The starting design is an 83-residue minibinder set against an alpha-D-phosphohexomutase alpha/beta/alpha domain-containing protein from Anisakis simplex.

Target sequence: MAEKQADGEWKVFAGNEMGALISWWTWKSWKKENPNGDASNLYMLNSAVSSSIVKTMATKEGFKNELTLTGFKWMGNKADELTKQGKHVILAWEESIGFMAGNPLDKDGVTAAGIFAEMASYLHSENLTLAKQLFNIYKELVQFIDSLSFSPYRLKLSKD

Starting binder sequence: LSKKTELILQQMINRGLIEELSSYESDDKEERSFRVRNRFSPDPAILKIIYEYDPESNKIITRYYAELEDGEILFILQEEEDN

Computed backbone of the complex, before any changes:
Amino acid sequence: MAEKQADGEWKVFAGNEMGALISWWTWKSWKKENPNGDASNLYMLNSAVSSSIVKTMATKEGFKNELTLTGFKWMGNKADELTKQGKHVILAWEESIGFMAGNPLDKDGVTAAGIFAEMASYLHSENLTLAKQLFNIYKELVQFIDSLSFSPYRLKLSKD
Amino acid sequence: LSKKTELILQQMINRGLIEELSSYESDDKEERSFRVRNRFSPDPAILKIIYEYDPESNKIITRYYAELEDGEILFILQEEEDN
């Protein structure tokens, strides 16, 4: 995915950068549609080789994150398992293969494109870009980790 | 576009997430345009999907353009598959 920057250069987003953006947007969207919802049954999945950004975000915001083996099959199997337990999987993604998002979950480039199109239009209305929002996500998560500096929770999170 | 992609697009339309604006097809190219609903702003995006065969690489390339209504490009997303 590429976005034109203010200097006229194009930023190409890495898979983990796209994953951070879509995880943030998926959580924001769920909160809007479920303002009184209980996030303790809510799950986002990502592969074991991906960044721990989603885990940090989950801890900060109160939803759950679980890691899976790389591959659509493993994410689908984990999502099915959680659904049988009465949990709600709202996102699954991996850096090299793509995203499963929506209800029901579906792996397809058109789904990702639609989600990012809504996100990008919203960010534009806030005088933001995808790149600026990505920076804000990282900044907030770093600030959250720093606020836990002398807490047992920081030690558990930082081992990712 | 693939049969799977058409089913997903139809589901997105049925849920009110997108509205089809235009469609064009030739022997080696398909172009589709949609208005994308925005849950947080009255400003919709335009999603353009260009699906074409590239004979040099022998691959099918799908490009997604997200635009504002005035034509400003927000991002470009590309996928490839073997033909």

All structures and outcomes described here are computed predictions, and none has been tested by experiment.

The binder lays its sheet across the target helix that carries A113, A117, S121 and H124, and its fifth strand pairs with the backbone of target A2. Its first helix rests against target D106 to V110. From a binder loop, R39 forms salt bridges with target E33 and E118, while F40 settles among target W25, K28, S29, K32 and Y122.

The first variant is I8L, in the binder's first helix, where isoleucine lies against target D106, D108 and V110. Predicted affinity is essentially unchanged. Leucine meets the same residues, so this spot seems indifferent to where the side chain branches.

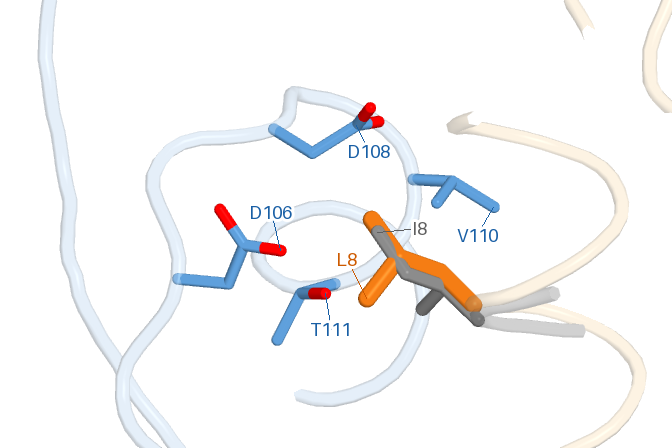
I8L beside target D106, D108, V110 and T111, with the old side chain in gray, the new one in orange and target residues in blue. Each close-up shows one of several predicted models, with close polar atoms joined by dashes; the text follows the consensus of the predictions, so the two can differ.

F75T replaces a fifth-strand ring that contacts target M1, F116, A117, A120 and L130. The mutation is predicted to leave binding about the same. Threonine gives up that packing but makes a backbone hydrogen bond with target A2, and binder L68 gains contact with target A120 and S121. These adjustments may offset the missing ring.

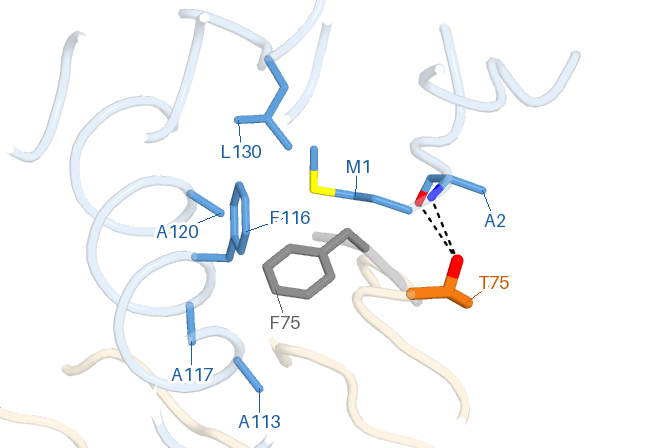
F75T with target M1, A2, F116, A117, A120 and L130.

Further along that strand, E79D shortens a side chain that hydrogen-bonds to the backbone of target G109. Predicted affinity holds level. Aspartate only grazes G109, which suggests that the bond contributes little.

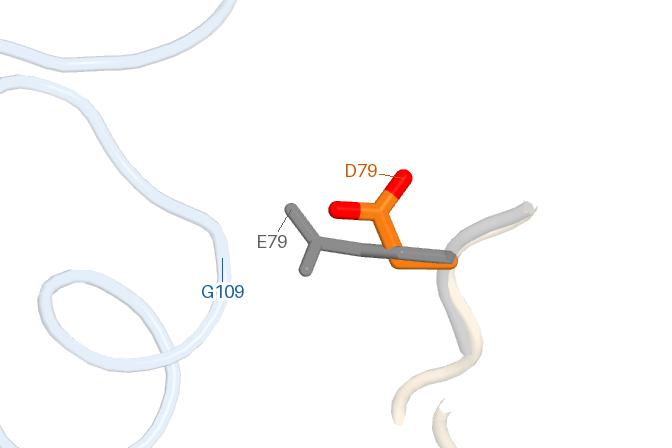
E79D next to target G109.

L47K puts a charge in the third strand, where leucine rests on target A113. This is predicted to impair binding. Lysine contacts target S121 instead, binder D43 loses its backbone hydrogen bond to that serine, and binder A45 leaves target A117. The small, nonpolar alanines offer nothing to a charged group, which probably explains the rearrangement.

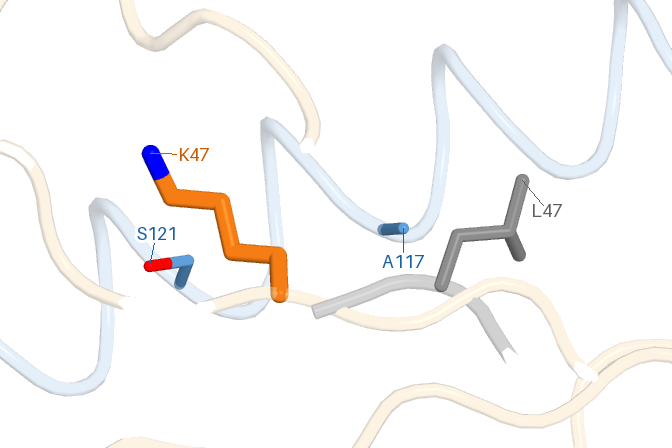
L47K near target A117 and S121, with the old binder overlaid on the new pose.

Y64F removes the hydroxyl from a fourth-strand tyrosine that covers target G109, V110 and A113 and hydrogen-bonds to the V110 backbone. The modelled complex is about as stable as before. Phenylalanine keeps the packing without the bond, so the hydroxyl appears dispensable.

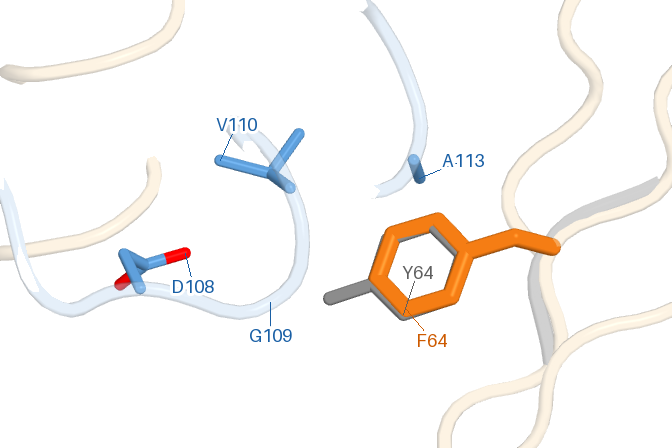
Y64F against target D108, G109, V110 and A113.

S41G changes a binder loop serine that only brushes target S125. No appreciable change in binding is predicted. Glycine sits loosely near target Y122, and binder N38 loses contact with target E118. The serine likely had little to lose in this pose.

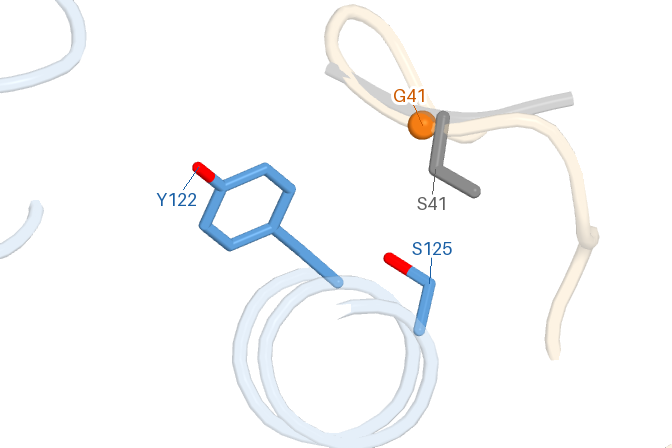
S41G near target Y122 and S125.

In the first helix, K4L replaces a lysine that hydrogen-bonds to the backbone of target K107. Predicted affinity stays about where it was. Leucine makes only glancing contact with target D108, so this polar link also looks optional.

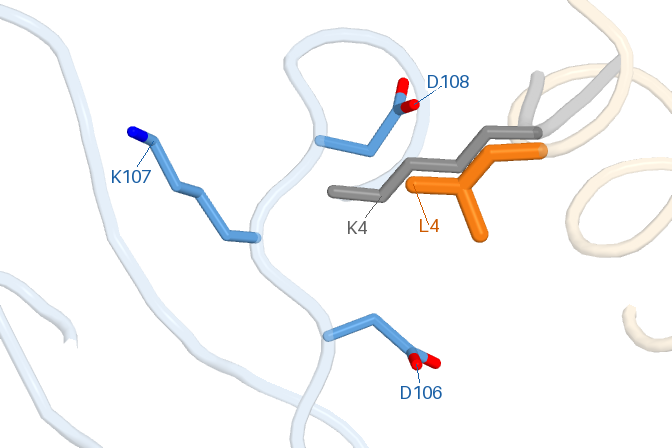
K4L with target D106, K107 and D108.

The next variant combines L9V and I76Y. Binder L9 leans on target V110 from the first helix, while I76, in the fifth strand, pairs with the backbone of target A2 and touches W10. Together the mutations have little predicted effect on binding. Valine scarcely reaches V110, and tyrosine loses W10 but keeps the backbone pairing, which may matter more than either side chain.

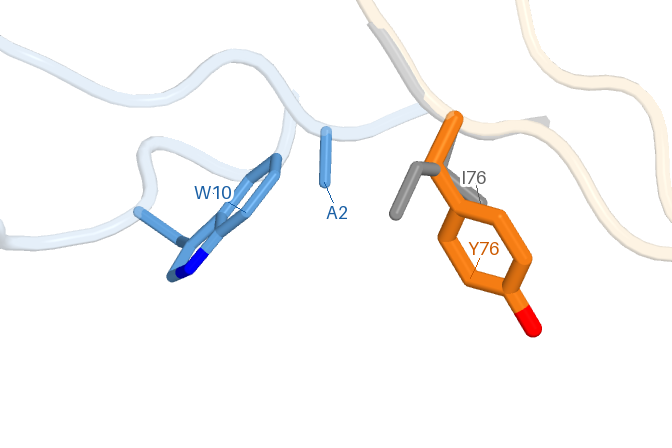
I76Y beside target A2 and W10.

R37T alters a second-strand arginine that has only marginal contact with target E118. Predicted binding is much the same. Threonine is just as peripheral, consistent with a side chain that does little at the interface.

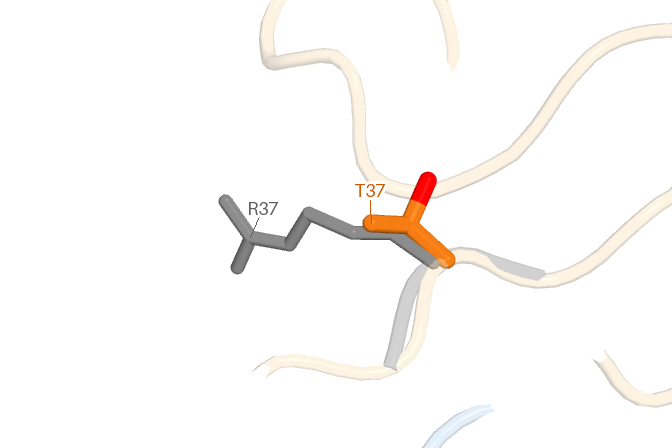
R37T, with no target residue close enough to be drawn.

L68D places an acid in the fourth strand, where leucine lies against target H124. Predicted affinity is again about level. Aspartate hydrogen-bonds to the histidine, perhaps making up for the lost nonpolar contact, while binder T5 loses its bond to target D108. The starting design remains the best design so far.

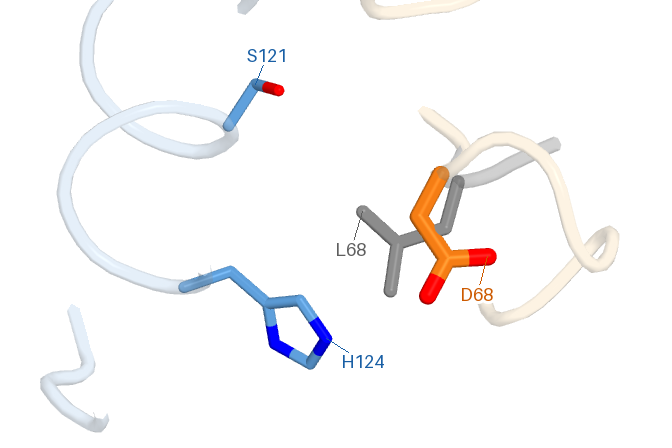
L68D near target S121 and H124.

L74I moves the branch point of a fifth-strand side chain that touches target A120, S121 and H124. The mutation is predicted to improve binding and is carried forward. Isoleucine contacts target L130 instead, binder S41 gains contact with target Y122 and a hydrogen bond to S125, and binder F75 leaves target F116. Branching close to the backbone suits a strand, and together with the nonpolar partner it may help this edge of the sheet settle.

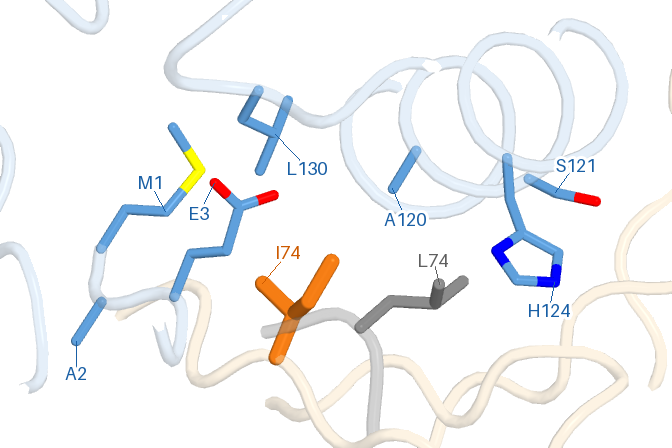
L74I among target M1, A2, A120, S121, H124 and L130.

L68E is made on this new background, where binder L68 contacts target A120 as well as H124. Predicted affinity is far lower, and leucine stays. Glutamate hydrogen-bonds to H124 but loses A120, and binder D70 loses contact with the histidine. Since aspartate was tolerated earlier, charge alone is an unlikely explanation. The longer acid may fit poorly, or L68 may matter more once binder I74 no longer covers A120 and H124.

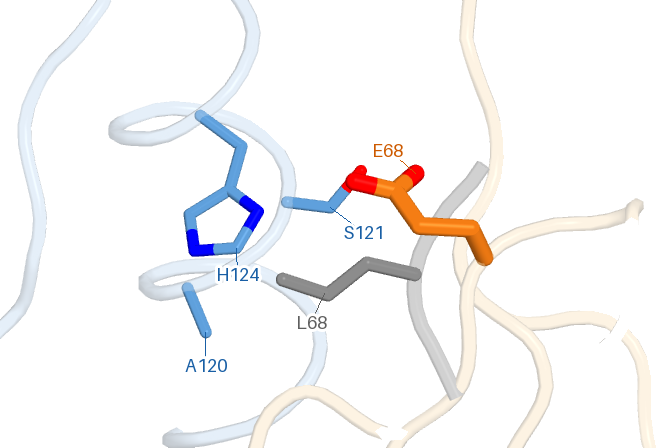
L68E with target A120, S121 and H124.

P44S, in the third strand, replaces a proline whose backbone hydrogen-bonds to target S121. This is predicted to stabilize the complex, and the variant becomes the best design so far. Serine itself hardly meets S121, but binder V36 gains contact with target A117, and binder N38 with target Y122. Removing proline's rigid ring may let these neighbors seat more closely.

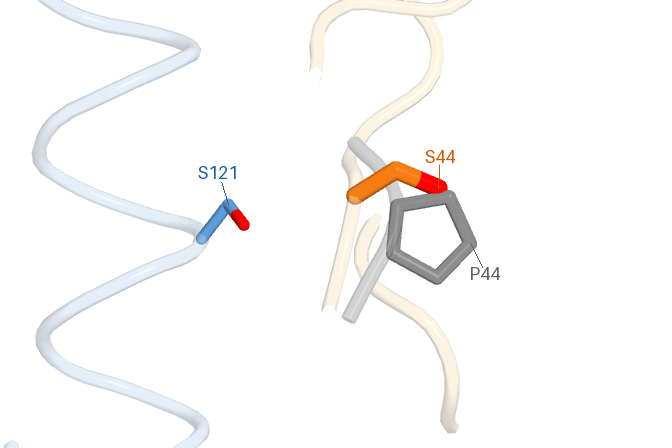
P44S next to target S121.

L68E is then made on the design carrying L74I and P44S, with leucine still against target A120 and H124. It is predicted to destabilize the complex severely and is not kept. Glutamate again exchanges that packing for a hydrogen bond to H124, and binder S41 loses its bond to target S125. The repeat supports the inference that this pose needs nonpolar cover here.

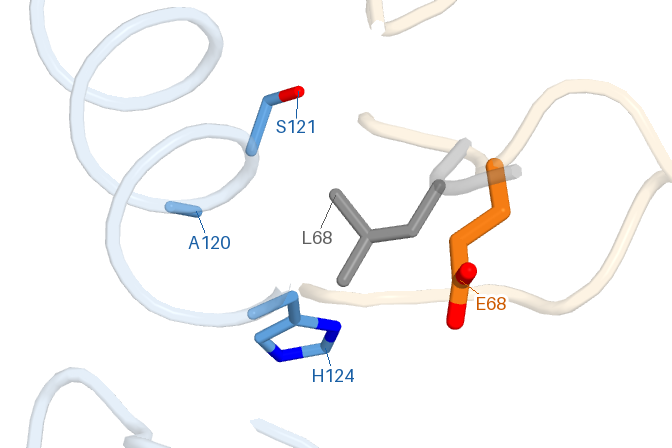
L68E on the P44S background, beside target A120, S121 and H124.

Another variant pairs L1M with R37K. The binder's N-terminal L1 has no lasting contact with the target, and its R37 only skims target E118. Predicted affinity is higher than for the best design so far, and both mutations are kept. Methionine stays off the target and lysine remains marginal to E118. The contacts do not explain the gain, and neither mutation can be credited alone.

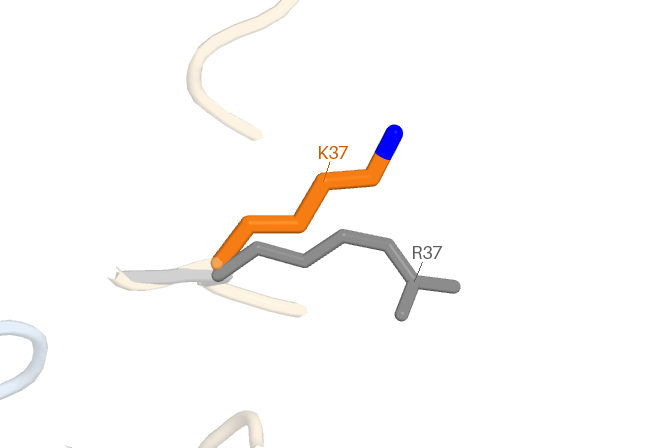
R37K, with no target residue near enough to be shown.

The best design overall carries L1M, R37K, P44S and L74I. It is predicted to bind far better than the start, with a confidently modelled interface.

Final binder sequence: MSKKTELILQQMINRGLIEELSSYESDDKEERSFRVKNRFSPDSAILKIIYEYDPESNKIITRYYAELEDGEIIFILQEEEDN

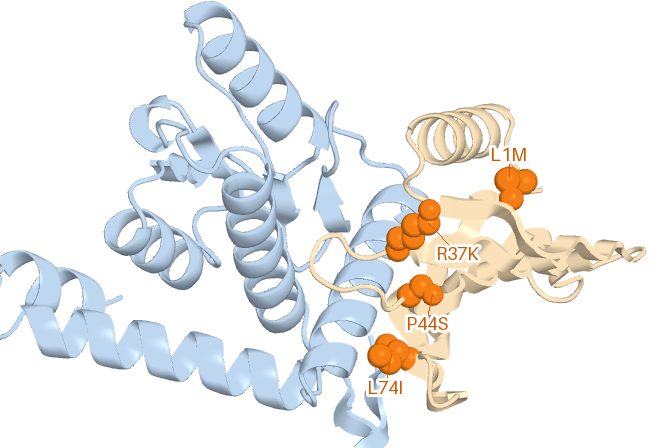
The final complex, with the target in pale blue, the binder in pale orange and side chains that differ from the start as orange spheres.

The predictions favor nonpolar side chains along the target's alanine-rich helix face: binder L47 over A113 and A117, L68 over A120 and H124, and I74 reaching L130. A ring at binder position 64 covers target G109, V110 and A113, with or without a hydroxyl. The fifth strand pairs with the target's N-terminal backbone, and in the final model binder I76 fills the patch at target F116 and A117 that F75 first occupied. Binder R39, bridging target E33 and E118, and F40, beside target W25 and Y122, look like anchors, though neither was mutated.

Serine is favored over proline at binder position 44, while positions 4, 8, 41 and 79 tolerate the substitutions tried. The changes to avoid are lysine at 47 and, with I74 in place, glutamate at 68, whose hydrogen bond to the target is not predicted to repay the packing it replaces.